# Reading the interface between an antibody Fv and a MerR family regulator

The target is a MerR family transcriptional regulator, possibly just one domain of it. The site is mostly helical, with a tyrosine-rich, acidic patch, an adjoining loop and strand, and part of a later helix.

Target sequence: MKQENYISIKTFCECYGIGESFVYSMYEYEILQIAYEQDEGKLHVEDLPLLEKMVRLHKELDINPEGIQAIHHLLGQVESLQEEVASLKKKLDTLK

Starting Fv: VH: QVQLQQSGPRLVRPSQTLSLTCAISGDSVSKPLQAWSWIRQSPSRGLEWLGRTYYLPEWFNYYAVSVKSRITVNPDTSRNQFTLQLNSVTPEDTALYYCARSLPERNRRRTFEYWGQGTLVTVSS VL: QSALTQPASVSGSPGQSITISCTGTSSIVVNPDSVSWYQQHPDKAPKVLLYDVSKRHSGVSSRFSGSKSGNTASLTISGLQAEDQADYHCSSLLIGRGIVFGGGTKLTVL

Predicted structure:
């Protein structure tokens, strides 16, 4: 078991000054996953950069969890389009 | 093997409360991260997800917007079951009601693996 | 008004391949990566075939496959058989609101 890859939801929330209900909303909207170990919910450290971004959207811009879900979805679409553009540019360069 | 057995009245008068029970065998209603849902089906609306409950580390409920003012889904750990309560019913609530358990895998609460046998509930005076 | 649109009916002959579409009315509201497909025979509960667009549930024949393009997911049934005659439902996550189903497609095997 690699415990250093996880942080408890309580510890995350204390560190970032956010209520646990916010993290559970992100789980409900399938933005992040929760592991359940030793009778508590835990977050994988690889998910922290995404969750930190969602916390900033909420705290700094007053965006509710539903809006954050829509933003997350749109950002995913933008990233996919950027990858497609990069792939097409690489193909054009090989044709030169 | 997981089985879901439904029970409850099949005829309800308008303005009353529709109540259905889903008894679980082969699994626990309180299994962490496992979602338990109610879904209904009618000719006019097709399949409609109504709401779900799950444990993490408290009980959470999430309800469809169309019914959220009238619905309650309650787990009962002592009897290993969960119930649907739908208040103030109208004839539009006439449907075949199913309970369901979601896939246990990551990001699969939206996919229903095991279904109850279905209960046709008629709302009529 | 369903957020997911399916054709009302499709038909095919034994041995053929058929495709059933499931189109979201808005890409901002419907998550196309979360599409599941269910088969429902008369008087029976739905049975999950696919989840996450293309992943087959345990025990489901490889004749059933799924794909997506843009805001449309597709279920393809190859080698059509008489027992495939049923209703087919897609479902997806409606952003901010939970799970929605398409209107359903009746498949007739000729």
């Amino acid at each position: 078991m690699k415990q250093e890859n996880y942080i408890s939801i309580k510890t995350f929330c204390e560190c970032y000054g956010i209520g646990e209900s916010f993290v559970y909303s992100m789980y409900e909207y399938e933005i992040l996953q929760i592991a359940y170990e030793q009778d508590e919910g835990k977050l994988h450290v690889e998910d922290l950069p995404l969750l930190e971004k969602m916390v900033r959207l909420h705290k700094e811009l007053d965006i509710n969890p539903e809006g954050i879900q829509a933003i997350h979805h749109l950002l995913g679409q933008v990233e996919s389009l950027q990858e497609e553009v990069a792939s097409l540019k690489k193909k054009l360069d090989t044709l030169k | 093997q997981v089985q879901l057995q439904q029970s409850g009245p099949r005829l309800v008068r308008p303005s009353q409360t529709l109540s259905l029970t889903c008894a679980i065998s082969g699994d626990s209603v309180s299994k962490p991260l496992q979602a338990w849902s109610w879904i209904r089906q009618s000719p006019s609306r097709g399949l409609e997800w109504l709401g779900r409950t799950y444990y993490l580390p408290e009980w959470f409920n999430y309800y469809a917007v169309s019914v959220k003012s009238r619905i309650t889904v309650n787990p009962d750990t002592s009897r290993n079951q969960f119930t649907l309560q739908l208040n103030s019913v109208t004839p539009e609530d006439t449907a075949l009601y199913y309970c369901a358990r979601s896939l246990p895998e990551r990001n699969r609460r939206r996919t229903f693996e095991y279904w109850g046998q279905g209960t046709l509930v008629t709302v009529s005076s | 008004q369903s957020a997911l649109t399916q054709p009302a009916s499709v038909s095919g002959s034994p041995g053929q391949s058929i495709t059933i579409s499931c189109t979201g009315t808005s890409s901002i509201v419907v998550n196309p990566d979360s599409v599941s497909w269910y088969q429902q025979h008369p008087d029976k509960a739905p049975k999950v075939l696919l989840y996450d667009v293309s992943k087959r549930h345990s025990g489901v024949s490889s004749r059933f496959s799924g794909s997506k393009s843009g805001n449309t997911a597709s279920l393809t049934i190859s080698g059509l058989q008489a027992e495939d005659q049923a209703d087919y439902h897609c479902s997806s996550l409606l952003i901010g609101r939970g799970i929605v189903f398409g209107g359903g497609t009746k498949l007739t095997v000729l």

Binder residues are always marked heavy or light, and all others belong to the target. Numbering runs sequentially along each chain, without an antibody numbering scheme. The structures and binding effects, however plausible, are computed and have not been measured. Each variant is made from, and compared with, the best design so far, called the parent.

## 1. Heavy Leu56 to Gln, light Ile28 to Leu

This pair is predicted to weaken binding greatly. In the parent, heavy Leu56 in CDR-H2 nestles among target Tyr24, Tyr27, Ile34 and Tyr36, while light Ile28 in CDR-L1 only grazes His73 and Leu74. The variant has no reliable placement on the target. A polar amide in that hydrophobic cluster is a likely cause, though the edits are not separated. Neither is kept.

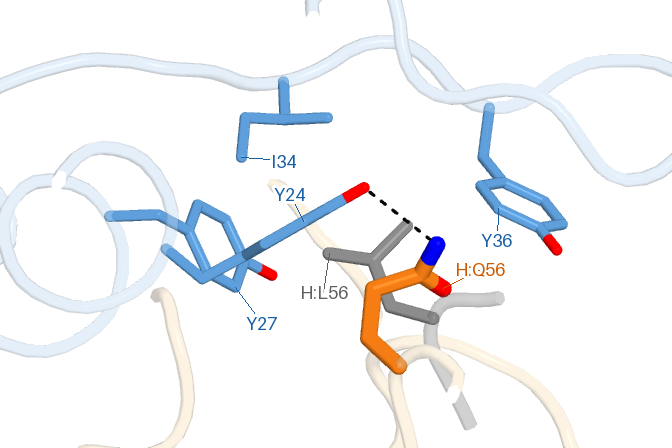
Heavy Leu56 to Gln, with the old side chain gray, the new one orange, and target Tyr24, Tyr27, Ile34 and Tyr36 blue. Throughout, dashed lines are the polar contacts of just the one model drawn; a bond that most other predictions lack is treated as absent in the text.

## 2. Heavy Arg52 to Tyr, light Pro32 to His

Predicted binding is essentially unchanged, so the parent stays. Heavy Arg52 in CDR-H2 forms a salt bridge with target Glu28. Tyrosine instead hydrogen-bonds to that glutamate and lies against it, which may compensate for the lost charge. Light position 32 in CDR-L1 skims His73 with either side chain.

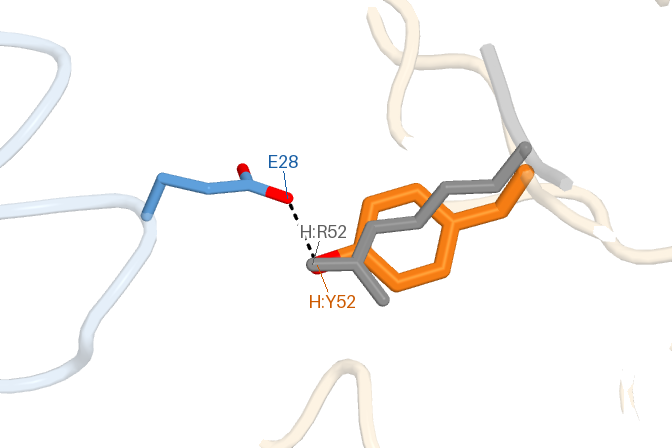
Heavy Arg52 to Tyr beside target Glu28.

## 3. Heavy Leu56 to Trp, heavy Arg110 to His

Together these edits are predicted to destabilize the complex severely, and both are dropped. No dependable bound structure emerges. Tryptophan may be too bulky for the leucine's niche. Histidine, shorter and mostly neutral, would also struggle to replace the salt bridge from heavy Arg110 in CDR-H3 to target Glu30.

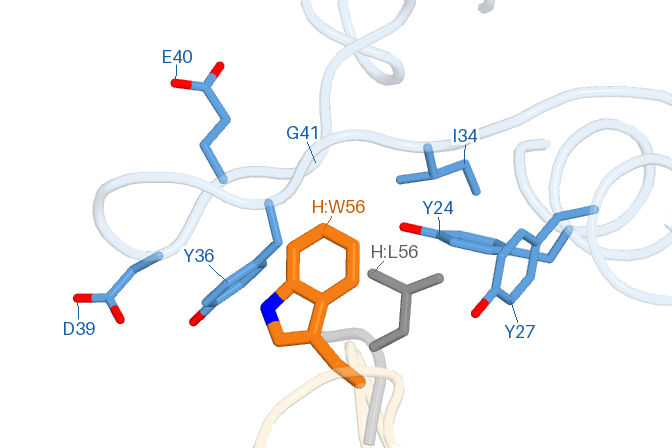
Heavy Leu56 to Trp among target Tyr24, Tyr27, Ile34 and Tyr36.

## 4. Heavy Leu56 to Trp, light Ile28 to Leu

This combination is predicted to diminish binding sharply and is discarded. Again the Fv cannot be placed with confidence. Losing heavy Leu56 is common to variants 1, 3 and 4, suggesting that its fit among the target's tyrosines matters, although a second edit accompanies it each time.

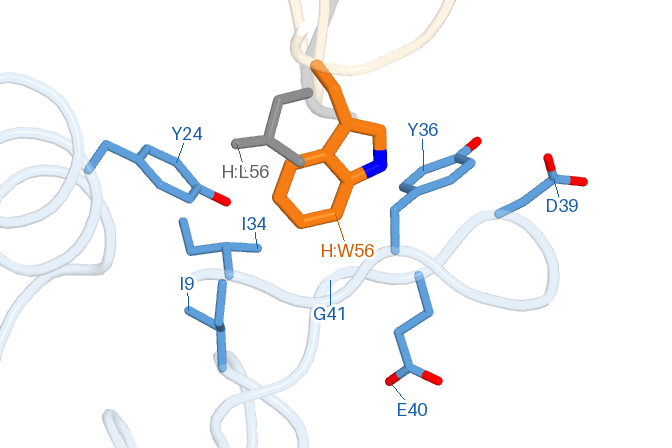
Heavy Leu56 to Trp with target Ile9, Tyr24, Ile34 and Tyr36.

## 5. Heavy Asn107 to Lys, light Ile95 to Leu

These edits are predicted to leave binding about where it is, and neither is adopted. In CDR-H3, heavy Asn107 hydrogen-bonds to target Gln33, whereas lysine merely brushes Glu30. A new hydrogen bond from heavy Arg106 to the Glu30 backbone may offset the loss. In CDR-L3, light Leu95 rests on Gln69, Ala70 and His73 just as isoleucine does, as suits a hydrophobe of equal size.

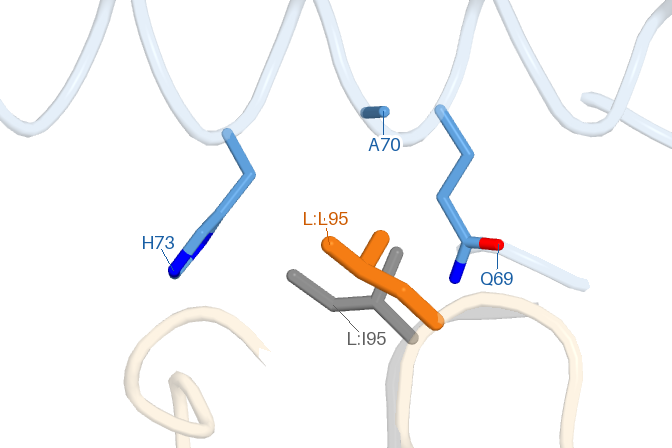
Light Ile95 to Leu against target Gln69, Ala70 and His73.

## 6. Heavy Tyr54 to Lys, light Ile28 to Thr

Binding is predicted to weaken drastically, so the parent stands. Heavy Tyr54 in CDR-H2 leans on target Tyr27 and hydrogen-bonds to Glu28. Lysine could complement the acid, but it lacks a flat aromatic surface. Threonine meanwhile makes light position 28 smaller and more polar. With no trustworthy structure for the variant, either edit could be responsible.

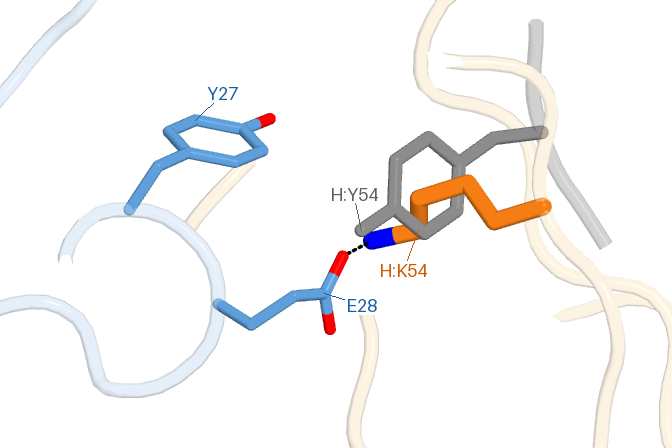
Heavy Tyr54 to Lys near target Tyr27 and Glu28.

## 7. Heavy Leu33 to Ile, heavy Arg52 to Trp

The pair is predicted to diminish binding and is not retained. Heavy Leu33 in CDR-H1 reaches target Tyr27, Ile34 and Tyr36, but isoleucine, branched nearer the backbone, reaches only Tyr36. Heavy Trp52 hardly meets Glu28, offering neither arginine's salt bridge nor tyrosine's hydrogen bond. Heavy Asn107 also loses its bond to Gln33. These losses seem to outweigh a new hydrogen bond from the light Val30 backbone to His73.

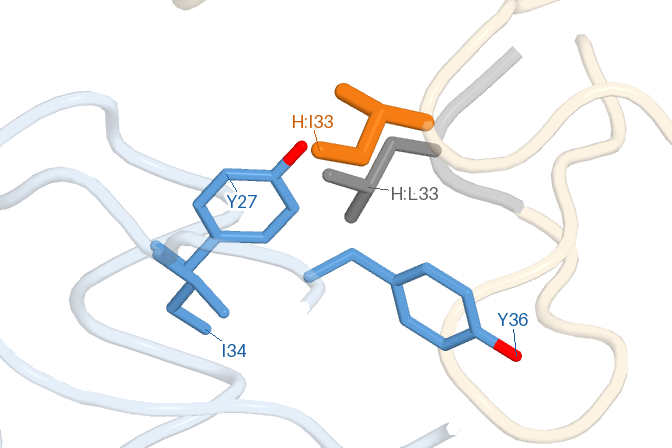
Heavy Leu33 to Ile with target Tyr27, Ile34 and Tyr36.

## 8. Heavy Leu33 to Gly, light Asn31 to Asp

This variant is predicted to destabilize the complex greatly and is set aside. Its position on the target is uncertain, so only the parent's contacts offer clues. Glycine removes the side chain that covers Tyr27, Ile34 and Tyr36, and may loosen CDR-H1. Aspartate adds a charge where light Asn31 makes marginal contact with His73, and could also contribute.

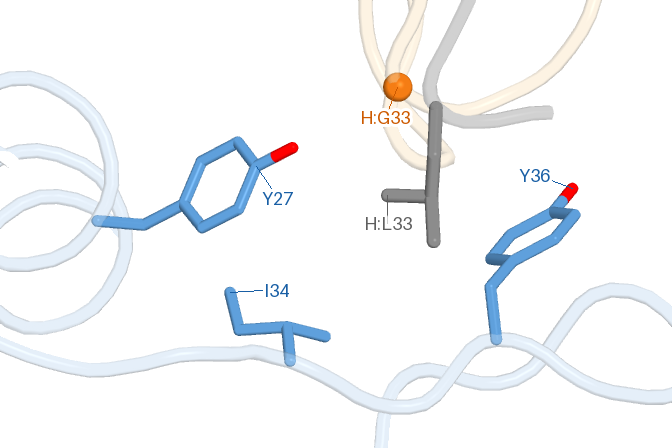
Heavy Leu33 to Gly beside target Tyr27, Ile34 and Tyr36.

## 9. Heavy Pro57 to Asn, heavy Arg106 to Asn

The two asparagines are predicted to strengthen binding, and this variant becomes the parent. Heavy Pro57 in CDR-H2 sits against target Tyr24 and Tyr36, while its replacement hydrogen-bonds to Tyr24 and the Gly41 backbone. Heavy Asn106 in CDR-H3 keeps arginine's contact with Gln33 and adds a hydrogen bond to the Ile34 backbone.

Elsewhere, light Ser27 gains a hydrogen bond to Gln77, and heavy Asn107 loses its bond to Gln33. Short amides can both donate and accept hydrogen bonds, which plausibly suits the accessible target backbone here, but the credit belongs to the pair.

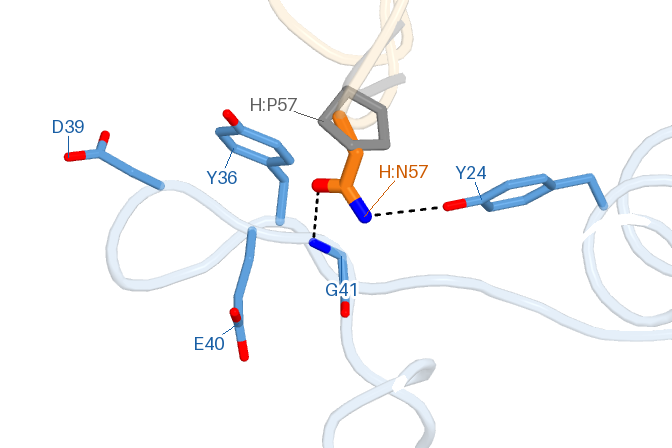
Heavy Pro57 to Asn near target Tyr24, Tyr36, Asp39, Glu40 and Gly41.

## 10. Heavy Pro104 to Asp

This edit is predicted to make little difference to binding and is not kept. Neither side chain at this CDR-H3 position makes lasting contact with the target, which may explain the indifference. Heavy Tyr54 picks up contact with Glu28, to no evident benefit.

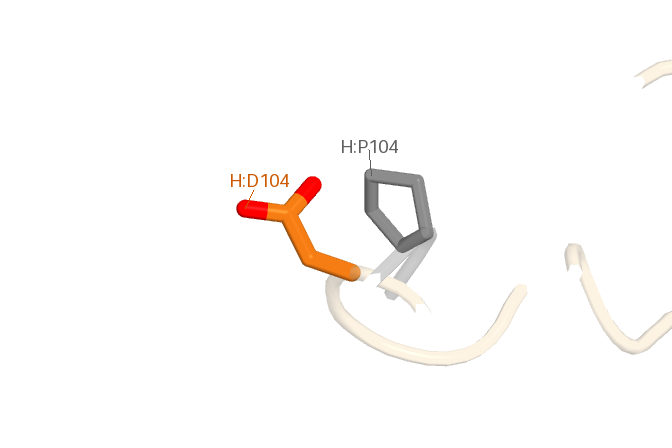
Heavy Pro104 to Asp, with no target residue close enough to show.

## 11. Heavy Asn106 to Ser, heavy Asn107 to Tyr

Replacing these neighbours is predicted to weaken binding, so both asparagines stay. In the parent, heavy Asn106 engages target Gln33 and the Ile34 backbone, and heavy Asn107 lies against Glu30. Neither replacement holds a steady contact. Serine may be too short to reach and tyrosine awkward to accommodate, though their separate effects are unknown.

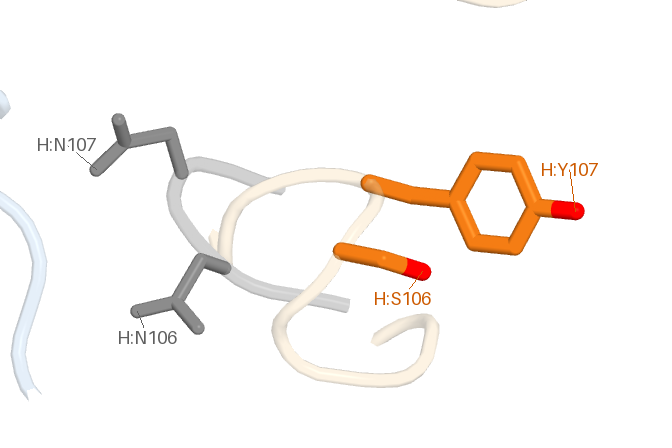
Heavy Asn106 to Ser and heavy Asn107 to Tyr, with the old binder overlaid on the new pose and no target residue near enough to draw.

## 12. Light Asn31 to His

Predicted binding holds roughly level, and the parent is retained. Light Asn31 rests against target His73 in this parent, whereas histidine only grazes it. Light Pro32 moves against His73, perhaps making up the difference, while heavy Leu33 loses contact with Tyr36.

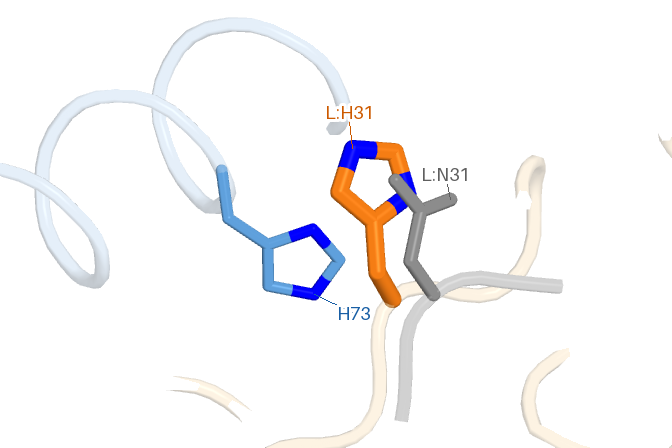
Light Asn31 to His beside target His73.

## 13. Light Pro32 to Ile

This single edit is predicted to boost binding greatly, giving a new parent. The proline has only a glancing contact with target His73, and isoleucine has no persistent target contact at all, so local contacts do not explain the gain.

Farther away, heavy Tyr54 settles against Glu28, the heavy Asn57 backbone hydrogen-bonds to Tyr36, and heavy Asn107 bonds to the Glu30 backbone. In exchange, packing is lost between heavy Arg110 and Glu30 and between light Ile28 and Leu74, as is a hydrogen bond from light Ser27 to Gln77. One possibility is that removing proline's backbone constraint lets the Fv seat differently.

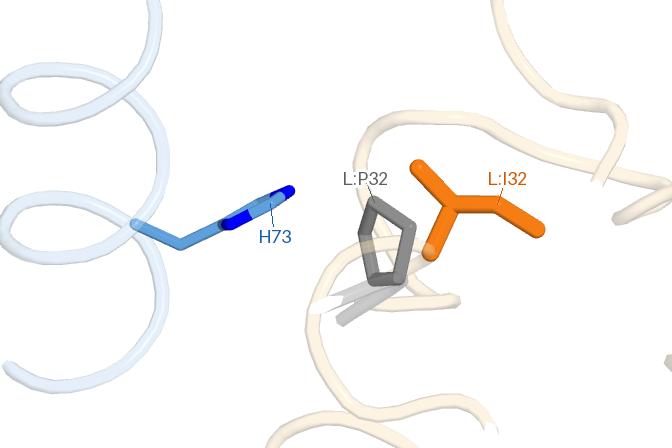
Light Pro32 to Ile with target His73.

## 14. Heavy Pro104 to Asp, light Val29 to Ile

The complex is predicted to be about as stable as before, so the parent does not change. Neither position consistently touches the target, before or after. The backbones of heavy Leu33 and heavy Glu105 gain hydrogen bonds to Tyr27, heavy Asn107 trades its Glu30 contacts for a bond to Gln33, and heavy Asn57 loses its bond to Tyr24. Gains and losses appear to cancel.

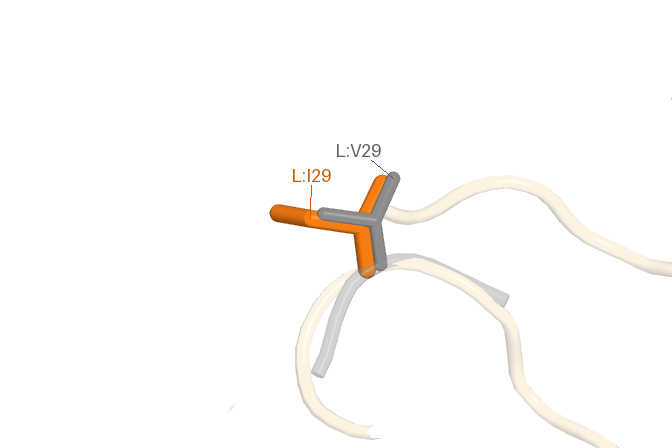
Light Val29 to Ile, with no target residue within drawing range.

## 15. Heavy Gln34 to Val, light Val29 to Ile

This pairing is predicted to stabilize the complex, and both edits pass into the parent. The positions lie in CDR-H1 and CDR-L1 respectively, and neither has sustained target contact with its old or new side chain.

The hydrogen bond to target Tyr36 shifts from the backbone of heavy Asn57 to that of heavy Tyr55. Heavy Asn106 closes against Ile34, and the heavy Arg109 backbone bonds to Glu30, while heavy Leu33 withdraws from Tyr27 and Ile34. The effect is probably indirect, through loop shape. Comparison with variant 14 hints at a role for heavy Val34, but that edit is not tested alone.

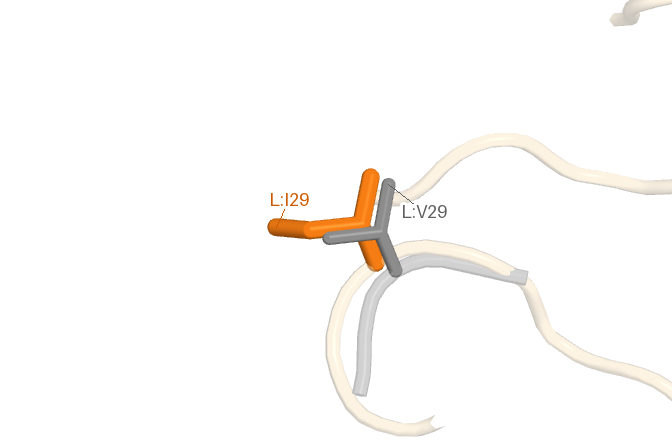
Light Val29 to Ile, with no target residue near enough to appear.

## 16. Heavy Pro32 to Tyr, heavy Leu56 to Ile

These edits are predicted to diminish binding, and neither is carried forward. Heavy position 32 in CDR-H1 contacts target Tyr36 as either proline or tyrosine. Heavy Ile56 still meets Tyr24, Tyr27 and Ile34 but no longer reaches Tyr36. Heavy Arg109 loses a salt bridge with Glu30, although heavy Asn107 gains a bond to that residue's backbone. Leucine's shape may matter as well as its hydrophobicity, though the new tyrosine could share the blame.

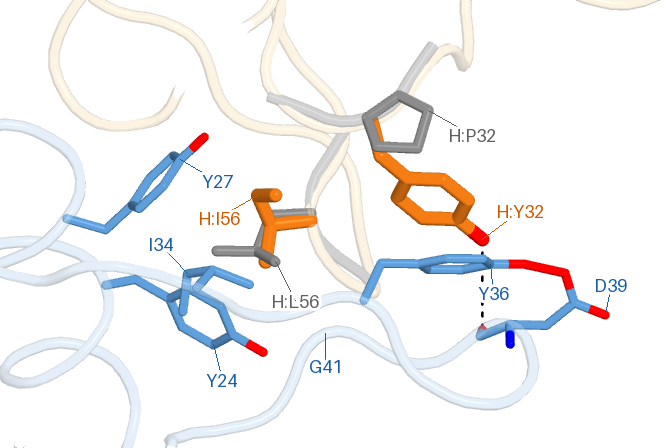
Heavy Leu56 to Ile and heavy Pro32 to Tyr around target Tyr24, Tyr27, Ile34 and Tyr36.

## What this target wants from a binder

The best design overall is variant 15, predicted to bind far more strongly than the start, with a confidently modelled interface. It carries heavy Gln34 to Val, heavy Pro57 to Asn, heavy Arg106 to Asn, light Val29 to Ile and light Pro32 to Ile.

Final Fv: VH: QVQLQQSGPRLVRPSQTLSLTCAISGDSVSKPLVAWSWIRQSPSRGLEWLGRTYYLNEWFNYYAVSVKSRITVNPDTSRNQFTLQLNSVTPEDTALYYCARSLPENNRRRTFEYWGQGTLVTVSS VL: QSALTQPASVSGSPGQSITISCTGTSSIIVNIDSVSWYQQHPDKAPKVLLYDVSKRHSGVSSRFSGSKSGNTASLTISGLQAEDQADYHCSSLLIGRGIVFGGGTKLTVL

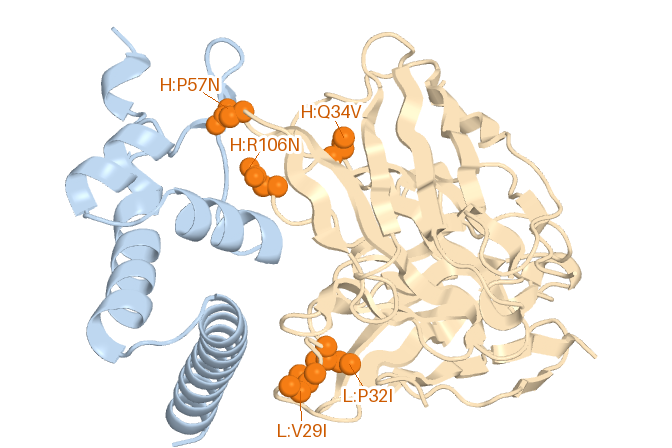
The whole final complex, with the target pale blue, the binder pale orange and side chains that differ from the start as orange spheres.

The predictions favor a closely fitted hydrophobic centre. Heavy Leu56 sits among target Tyr24, Tyr27, Ile34 and Tyr36, supported by heavy Pro32 and heavy Leu33 on Tyr36, heavy Phe60 on Tyr24, and heavy Tyr54 on Tyr27 and Glu28.

Around that centre, they favor partners for the target's acids and backbone. Heavy Arg52 pairs with Glu28, where a hydrogen-bonding tyrosine also seems acceptable, and heavy Arg109 and heavy Arg110 pair with Glu30. Short amides at heavy positions 57 and 106 reach the backbone of Gly41 and Ile34. On the later helix, an aliphatic side chain at light position 95 covers Gln69 and Ala70, while light Ser27 and light Asn31 hydrogen-bond to His73. Residues outside direct contact count too, most clearly isoleucine in place of proline at light position 32.

The predictions argue against polar, bulky or differently branched replacements for heavy Leu56, and against shrinking or rebranching heavy Leu33. They also disfavor losing the ring of heavy Tyr54, removing the acids' partners, or giving up the contacts of heavy Asn106 and heavy Asn107 together. Light Ile28 is best left alone, since every variant that changes it is predicted to bind much more weakly. All of these cautions come from paired edits, so they mark likely risks without isolating the cause.